# Robo2 minibinder: mutation notes

Target: Roundabout guidance receptor 2 (Robo2)

Target sequence: MTPLMFTLLLLFGFLCIRTDGSRLRQEDFPPRIVEHPSDVIVSKGEPTTLNCKAEGRPTPTIEWYKDGERVETDKDDPRSHRMLLPSGSLFFLRIVHGRRSKPDEGTYVCVARNYLGEAVSRNASLEVACKCL

Starting binder, a minibinder: DDEEEERELMEYYAREFERLVRYMRRLFRRARGRDDEEVDIIRRQFRSIRRMFRRYRRSGDLEELKELLFVLRFLIKRIIAILQ

Here is the predicted structure of the unmutated complex.
């Protein structure tokens, strides 16, 4: 094996490695949920957070659904009592629970999306604890 | 290197948090005497956020500190809207 052939094999290996390394550094991938929301029991008027964290390239966008309907957050209406955190978690300033309207109680999922696909979390129930007089 | 970057980011979050805390205190002064349930909720959350920020600062949980800054900014927007 000549020194020249060995040198060329190393250079070719480096070029292949760089190509593979660029693919590893640059390769997009579909979303994956890495932290699912957990069931929560919370008192009316108390704050809470439903966790959801996803991985993906490009970084996925997160949307929340309650009982099959899209959850409105501060991204939709700045006056919402719900905030979408940078991680994708859903923060409630205070849980709203009235006789006519129970907008926060229900079964939640988060959905992570990028152009390669989507991932859906496990279900998480939000229940309002009754502290009746 | 990574440890220094984390320290610098921690100091940035702490400075930003203190700036927002001072701003929120001014807003609470403007809200003094207002009988508003949402203002009371915001006061409770503000105290809780300050406690959690101290805890996460001690433990070095940078991602949690960042999220608390976002929550504090959200509360500031809400109290500004109430005061207008």
């Amino acid at each position: 094996m000549t020194p020249l052939m060995f040198t060329l094999l190393l250079l070719f290996g480096f070029l292949c490695i760089r190509t593979d390394g660029s693919r590893l550094r640059q390769e997009d991938f579909p979303p994956r949920i890495v932290e699912h929301p957990s069931d929560v029991i919370v008192s009316k008027g108390e704050p809470t957070t439903l966790n959801c964290k996803a991985e993906g390239r490009p970084t996925p966008t997160i949307e929340w659904y309650k009982d099959g309907e899209r959850v409105e957050t501060d991204k939709d209406d700045p006056r919402s009592h719900r905030m979408l955190l940078p991680s994708g978690s859903l923060f409630f300033l205070r849980i709203v629970h009235g006789r006519r309207s129970k907008p926060d109680e229900g079964t939640y999922v988060c959905v992570a999306r990028n152009y390669l696909g989507e991932a859906v979390s496990r279900n998480a129930s939000l229940e309002v604890a009754c502290k009746c007089l | 290197d990574d440890e220094e970057e984390e320290r610098e980011l921690m100091e940035y979050y702490a400075r930003e948090f203190e700036r927002l805390v001072r701003y929120m205190r001014r807003l609470f002064r403007r809200a003094r005497g207002r009988d508003d349930e949402e203002v009371d909720i915001i006061r409770r959350q503000f105290r809780s956020i300050r406690r959690m920020f101290r805890r996460y600062r001690r433990s070095g949980d940078l991602e949690e500190l960042k999220e608390l800054l976002f929550v504090l900014r959200f509360l500031i927007k809400r109290i500004i809207a109430i005061l207008q």

The structures and effects described here are computed by a structure prediction model, not measured, and may not reflect real binding.

## I41D/F70Y

The baseline is always the best design so far, which here is the starting binder. The I41D/F70Y mutant is predicted to bind better than it, and becomes the new baseline. I41, on helix 2 of the binder, rests its greasy side chain against the target's R94. D41 stays against the same arginine and adds a salt bridge, a natural match of opposite charges. On helix 3, F70 packs on the target's M83 and P86; Y70 keeps both and also reaches L85. The gain probably owes something to the new charge pairing, but the two mutations come together and their shares can't be separated.

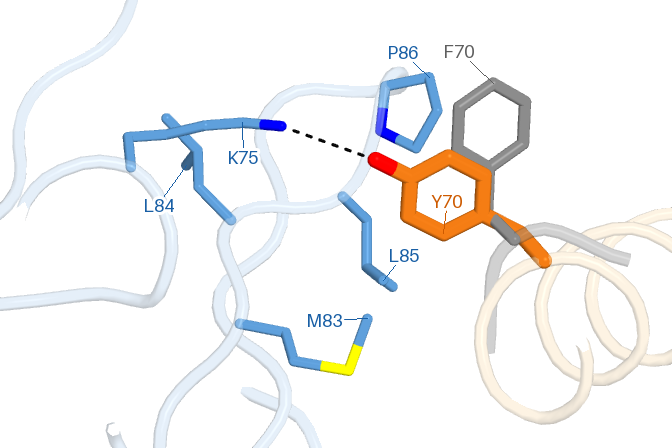
F70Y in close-up, with the old side chain in gray, the new one in orange and the target's K75, M83, L84, L85 and P86 in blue. Here and below, any dashes link polar atoms that lie close in one sampled model; the description keeps to bonds found in a majority of the models.

## D41Q/F74Q

The D41Q/F74Q mutant is predicted to bind far worse, so the baseline stays. In the baseline, D41 holds its salt bridge with the target's R94, while F74 on helix 3 packs on D74 and M83. The model finds no reliable placement for the mutant, so there are no new contacts to interpret. A likely reason is that glutamine, being neutral and polar, can replace neither the charge of D41 nor the aromatic ring of F74. Which loss matters more is left open.

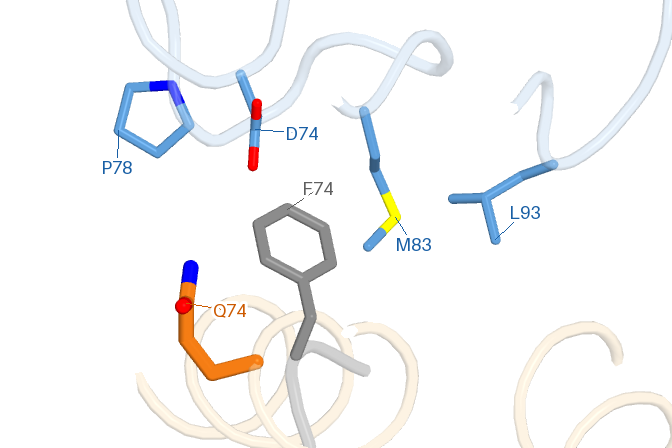
F74Q in close-up, with the target's D74, P78, M83 and L93.

## Y70R

With this single mutation, predicted affinity decreases sharply, and Y70 remains in the baseline. Y70 lies against the target's M83, L85 and P86, a largely apolar patch. With arginine there, the model can no longer dock the binder with any confidence. Since nothing else changes, the loss belongs to Y70R itself. It probably reflects the poor fit of a charged side chain on this patch, with the target's positively charged K75 also close by.

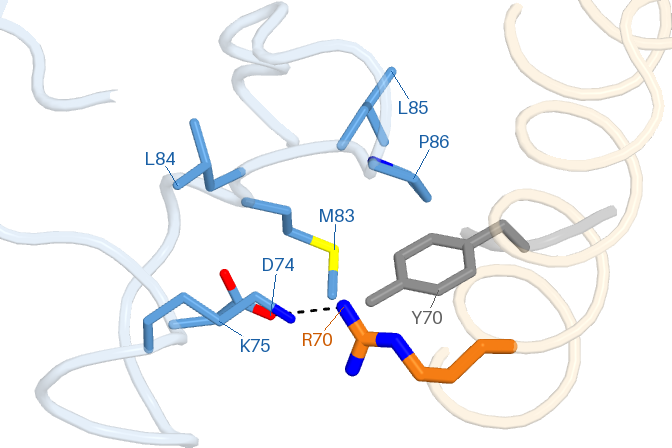
Y70R in close-up, with the target's D74, K75, M83, L84, L85 and P86.

## E8R/Q45Y/V71A

This triple mutant is expected to be a much weaker binder than the baseline, which is kept. E8, on helix 1, has no lasting contact with the target to lose. Q45, on helix 2, packs on the target's L93, and V71, on helix 3, packs on M83 and F91. No trustworthy docked position emerges for the mutant. V71A trims a side chain that sits between two large apolar residues, which may cost packing, but the trial doesn't show which of the three mutations does the harm.

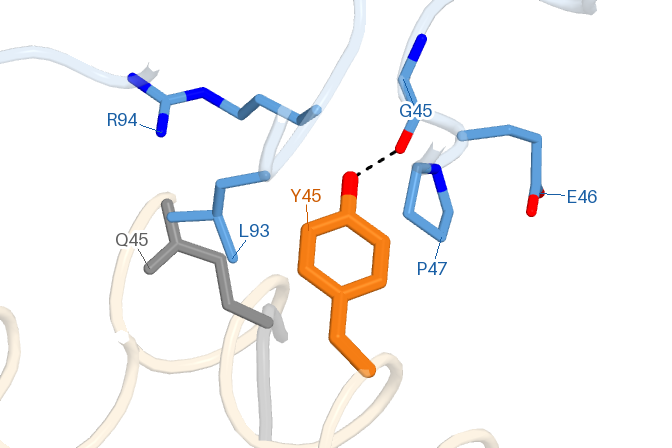
Q45Y in close-up, with the target's G45, E46, P47, L93 and R94.

## F74P/L75M

The F74P/L75M mutant is predicted to bind far worse, and the baseline is unchanged. Before the change, F74 packs on the target's D74 and M83, and its neighbor L75 packs on L93. Afterward the binder docks in a different position, and neither new residue keeps a stable contact. Proline fits poorly inside a helix, so F74P may disturb helix 3 as well as remove the aromatic ring. L75M is a milder swap, but its own effect isn't isolated.

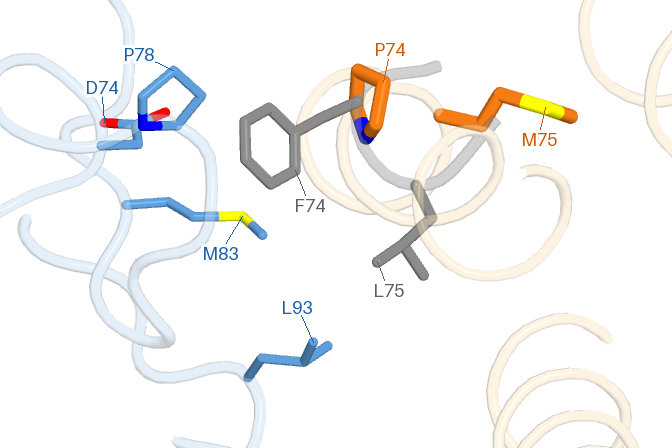
F74P and L75M in close-up, with the target's D74, P78, M83 and L93.

## D41W/L68T/Y70I

Predicted affinity drops steeply for this mutant, which isn't carried forward. All three positions touch the target in the baseline: D41 forms the salt bridge with R94, L68 on helix 3 packs on F91, and Y70 covers M83, L85 and P86. With all three altered, the predicted complex is too uncertain to read. D41W gives up the negative charge facing R94, which is one plausible cause. L68T and Y70I could each contribute too, by shrinking an apolar contact and removing an aromatic one.

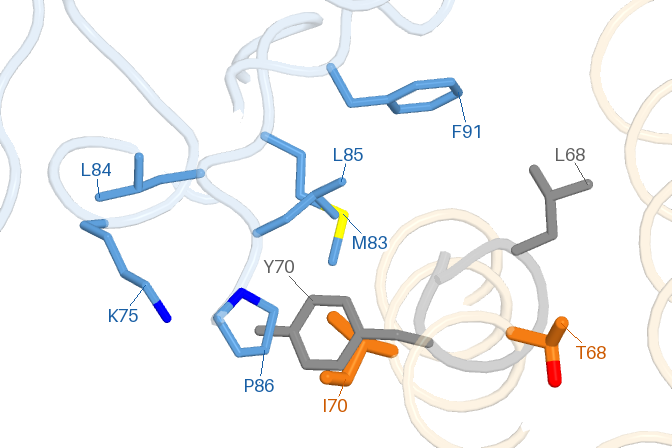
Y70I and L68T in close-up, with the target's K75, M83, L84, L85, P86 and F91.

## Q45E/V71F

This mutant is expected to be a far weaker binder, leaving the baseline as it was. Q45 starts out against the target's L93, and V71 against M83 and F91. In the mutant the binder settles elsewhere on the target, and E45 and F71 both lack a lasting contact. Phenylalanine is much larger than valine, so V71F may not fit the space that V71 fills. Q45E, which adds a negative charge, could also play a part.

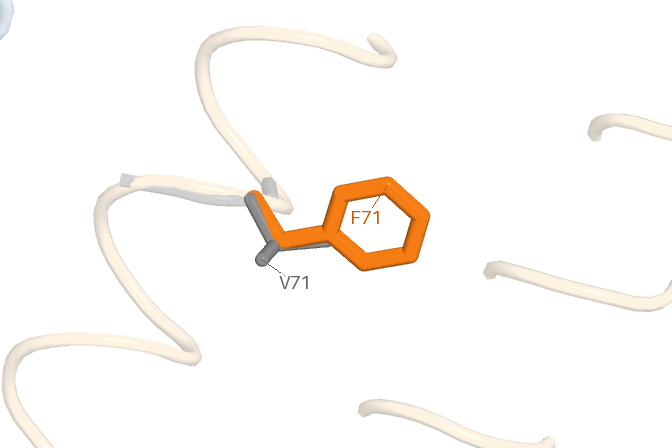
V71F in close-up, with the earlier binder laid onto the new pose; no target residue is close enough to be drawn.

## R44E/S48N/M52L

The R44E/S48N/M52L mutant is predicted to bind better, and it replaces the baseline. All three mutations lie on helix 2. R44 has no stable contact, whereas E44 packs on the target's R94. S48 only packs on P47; N48 keeps that and adds side-chain H-bonds to the backbone of G45 and L93. L52 packs on P47 and F91, just as M52 did. Elsewhere, F74 gains packing on P78, while D41 loses its packing on R94 and R78 loses an H-bond to the backbone of S80. The improvement plausibly comes from a better polar and charge match around the target's loops, though no single mutation can claim it.

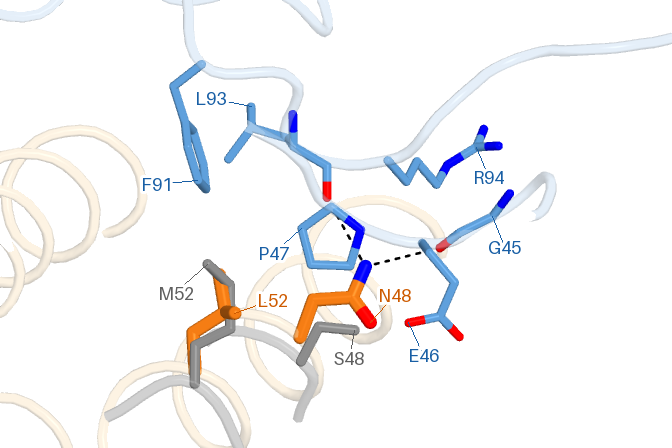
S48N and M52L in close-up, with the target's G45, E46, P47, F91, L93 and R94.

## N48D/L52Y/F74Y

For this mutant, predicted affinity decreases greatly, and the baseline holds. N48 supplies the H-bonds to the backbone of G45 and L93, L52 packs on P47 and F91, and F74 packs on D74, P78 and M83. The model gives no dependable complex with the three replacements. One possible cause is L52Y, which puts a bulkier, partly polar side chain where a compact apolar one packs. The other two mutations can't be cleared.

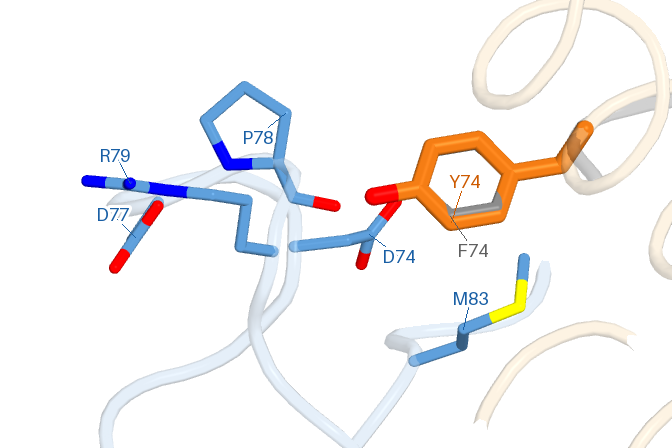
F74Y in close-up, with the mutant laid onto the earlier design's pose and the target's D74, D77, P78, R79 and M83.

## E6K/E67D/L68M

Predicted affinity is about the same for this mutant, so the baseline isn't replaced. Residue 6, on helix 1, has no lasting target contact as either glutamate or lysine. On helix 3, E67 packs on L85 and H-bonds to both the side chain and the backbone of S87; D67 keeps only the packing. M68 still packs on F91, as L68 does. N48 also loses its H-bond to the backbone of G45, and F74 its packing on P78. Aspartate is one carbon shorter than glutamate, which may explain the lost bonds to S87. Why these losses cost so little overall isn't clear from the contacts.

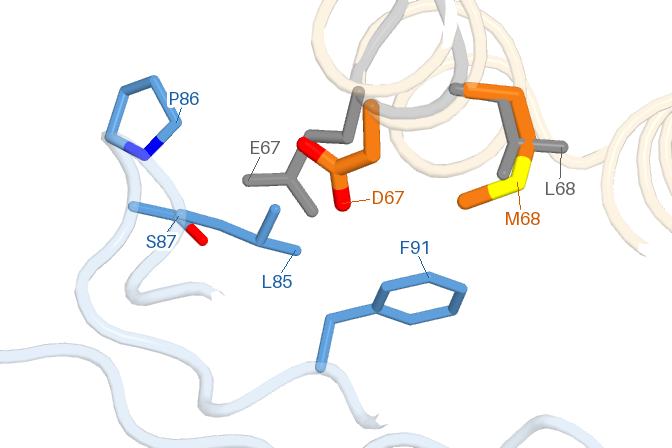
E67D and L68M in close-up, with the target's L85, P86, S87 and F91.

## E38D/Y70F/R78K

The E38D/Y70F/R78K mutant is predicted to bind worse, and the baseline stands. On helix 2, E38 packs on the target's R79, a contact the shorter D38 loses. On helix 3, Y70 H-bonds to K75 and packs on M83, L85 and P86; F70 keeps only M83 and P86. R78 packs on R79 and H-bonds to the backbone of P78, while K78 merely grazes its surroundings. Phenylalanine lacks tyrosine's hydroxyl, so the lost H-bond to K75 is a probable part of the cost, alongside the weaker contacts at the other two positions.

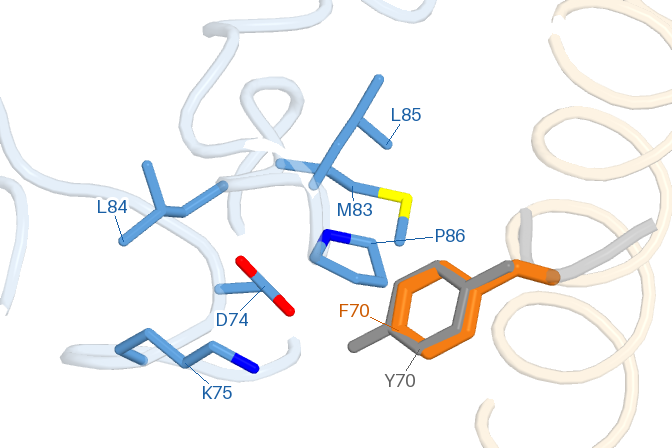
Y70F in close-up, with the target's D74, K75, M83, L84, L85 and P86.

## Y70F/F74Y

The Y70F/F74Y mutant is expected to be a far weaker binder than the baseline, which is retained. Y70F again gives up the H-bond to K75 and the packing on L85. Y74 still packs on D74 and M83, but trades its packing on P78 for an H-bond to that residue's backbone. These changes look modest beside the size of the predicted loss, and the contacts don't fully explain it. Y70F came with a smaller drop in the previous mutant, so F74Y may be adding to the damage, although neither mutation is tested alone.

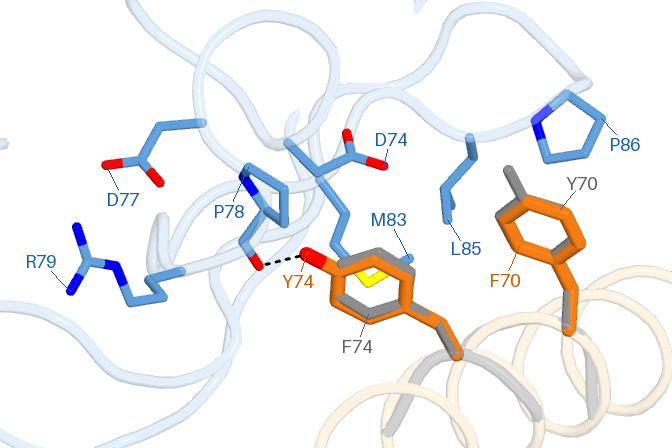
F74Y and Y70F in close-up, with the target's D74, D77, P78, R79, M83, L85 and P86.

## Q45I/Y70L/R78Y

This mutant is predicted to bind far worse, so its mutations are dropped. I45 keeps the packing on L93 and adds P47. Y78 packs on R79, S80, H81 and L93, but no longer makes R78's H-bond to the backbone of P78. L70 retains only P86, losing M83, L85 and the H-bond to K75. The binder also shifts on the target: E38 forms a salt bridge with R94 and F74 reaches H81, while N48 loses its packing on P47 and its H-bonds to the backbone of G45 and L93. New apolar contacts evidently don't make up for the losses in this prediction. Y70L, which removes both ring and hydroxyl, is a likely contributor.

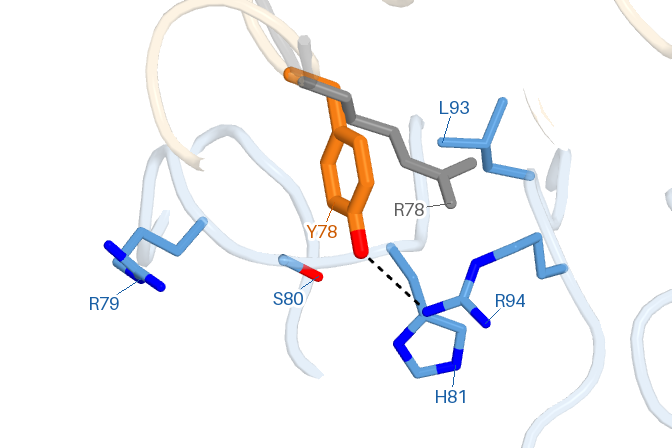
R78Y in close-up, with the old binder laid onto the new pose and the target's R79, S80, H81, L93 and R94.

## E38K/V71A

Predicted affinity decreases severely for the E38K/V71A mutant, and the baseline doesn't change. E38 packs on the target's R79, and V71 on M83 and F91. The mutant has no docked arrangement that the model supports. E38K sets a positive charge near the target's positive R79, where repulsion is likely. V71A again shortens an apolar side chain, so the blame can't be assigned to one mutation.

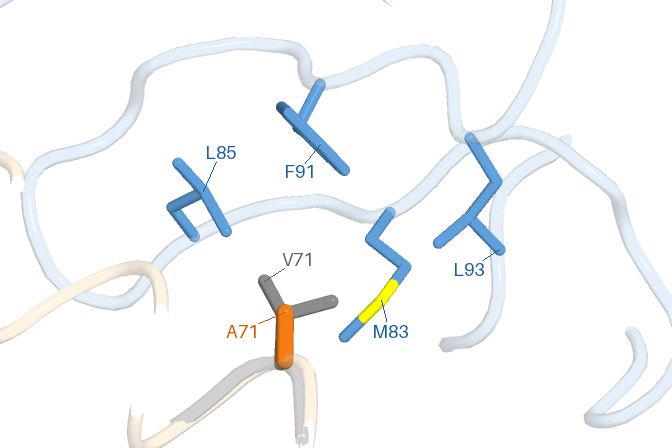
V71A in close-up, with the mutant laid onto the earlier design's pose and the target's M83, L85, F91 and L93.

## Q45Y

The Q45Y mutant is predicted to bind better than the baseline and takes its place. Q45 packs on the target's L93 alone. Y45 keeps that contact, packs on H81 and R94 as well, and H-bonds to R94. As the only mutation here, Q45Y accounts for the gain, probably because a large aromatic side chain with a hydroxyl offers both more surface and a polar partner. The same mutation appeared earlier in a mutant that did far worse, but alongside E8R and V71A and in an earlier baseline.

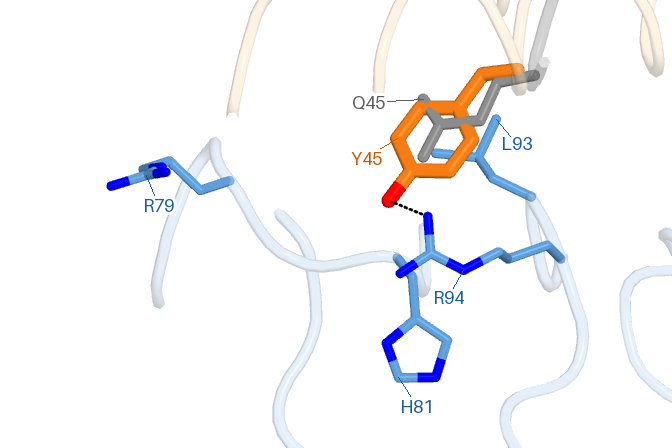
Q45Y in close-up, with the target's R79, H81, L93 and R94.

## N48F/L52M

The N48F/L52M mutant is expected to be a much weaker binder, and the baseline remains. N48 packs on P47 and H-bonds to the backbone of G45 and L93; L52 packs on P47 and F91. The model can't place the mutant reliably. The side chain of phenylalanine can't form H-bonds like those of N48, which is a plausible reason. Methionine was already present at position 52 in earlier baselines, so N48F is the stronger suspect, but this isn't proven.

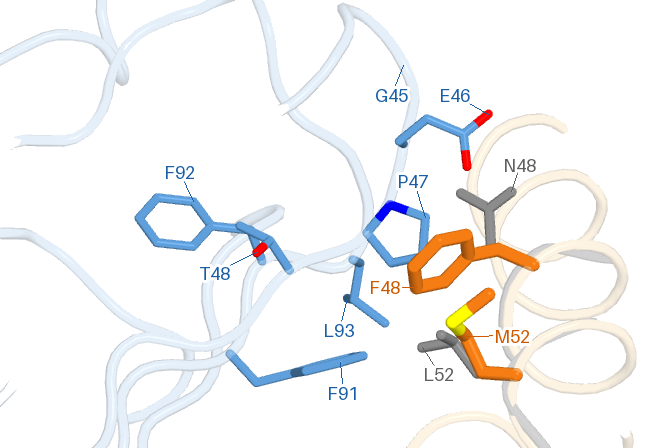
N48F and L52M in close-up, with the mutant laid onto the earlier design's pose and the target's G45, E46, P47, T48, F91, F92 and L93.

## Y45M/L68M/F74K

Predicted affinity decreases for this mutant, and the baseline is kept. M45 still packs on H81, L93 and R94 but loses the H-bond to R94. M68 packs on F91, as L68 did. K74 gains a salt bridge with the target's D74 and keeps M83, yet gives up P78 and sits near K75, which carries the same charge. Some contacts also appear elsewhere, including I49 on L93. Methionine has no hydroxyl, so the missing H-bond at position 45 may account for part of the loss; F74K may account for some too.

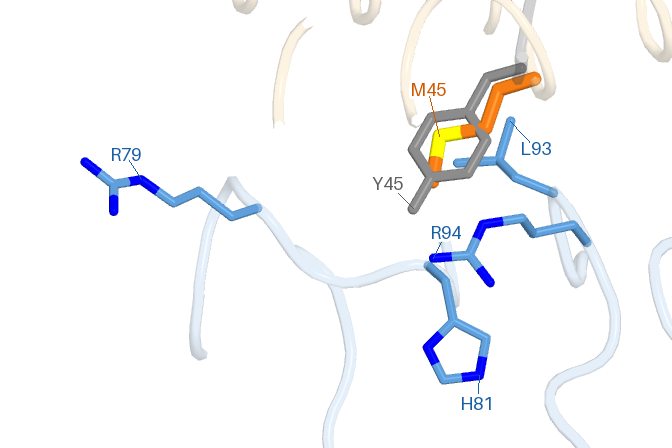
Y45M in close-up, with the target's R79, H81, L93 and R94.

## E44V/F74K

The E44V/F74K mutant is predicted to bind about as well as the baseline, which is not replaced. E44 has a salt bridge with the target's R94, whereas V44, with no charge, hardly meets it. K74 keeps its packing on M83 but loses D74 and P78, and again lies near K75. Y45 loses its H-bond to R94 and Y70 its packing on M83. In return, R78 packs on R79 and H-bonds to the backbone of P78 and S80. Those new contacts may offset the losses, though the list alone can't settle it.

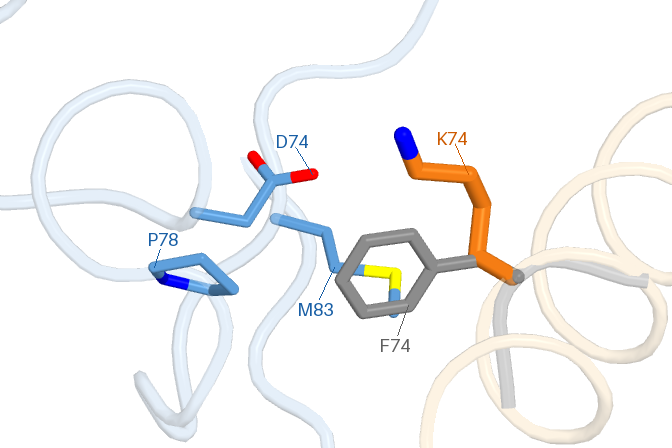
F74K in close-up, with the target's D74, P78 and M83.

## The final design

The best design is therefore the one reached with Q45Y. It differs from the starting binder by I41D, R44E, Q45Y, S48N, M52L and F70Y, and is predicted to bind far better.

Final binder sequence: DDEEEERELMEYYAREFERLVRYMRRLFRRARGRDDEEVDDIREYFRNIRRLFRRYRRSGDLEELKELLYVLRFLIKRIIAILQ

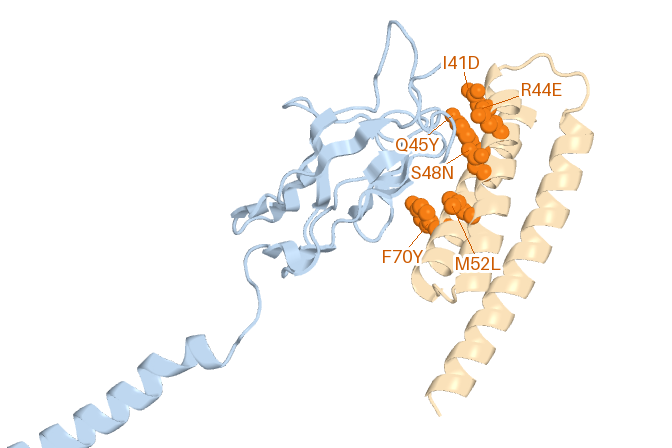
The whole final complex, with the target in pale blue, the binder in pale orange and the side chains that differ from the start as orange spheres.

## What this target wants from a binder

The predictions favor two neighboring helices with different tasks. Helix 2 handles the target's charged and loop residues. Acids suit the area around R94: D41 forms a salt bridge there, and both mutants that remove its charge do far worse, though always with other changes. E44 adds a second salt bridge but looks less critical, since E44V/F74K comes out level. Position 45 favors tyrosine, the clearest gain from a single mutation. Position 48 favors asparagine, which H-bonds to the backbone of G45 and L93, and position 52 a medium-sized apolar side chain against P47 and F91. An acid at position 38 suits R79, and glutamate looks better than aspartate or lysine there, with the usual doubt about combined mutations.

Helix 3 covers the apolar surface. Position 70 favors tyrosine, which joins packing on M83, L85 and P86 to an H-bond with K75; arginine alone is enough to ruin the prediction, and every mutant with phenylalanine, leucine or isoleucine in place of Y70 does worse. Valine is the best choice seen at position 71, since mutants with either alanine or phenylalanine fail, though never in isolation. Position 68 accepts leucine, and perhaps methionine, against F91. Position 74 favors phenylalanine: glutamine, proline and tyrosine all appear in much weaker mutants, while lysine is tolerated in one combination. Arginine at position 78 appears preferable to lysine or tyrosine.

What to avoid, on these predictions, is positive charge facing K75 or R79, proline within helix 3, and changes of size at the tightly packed V71. A longer list of contacts is also no guarantee of a better binder, as Q45I/Y70L/R78Y shows.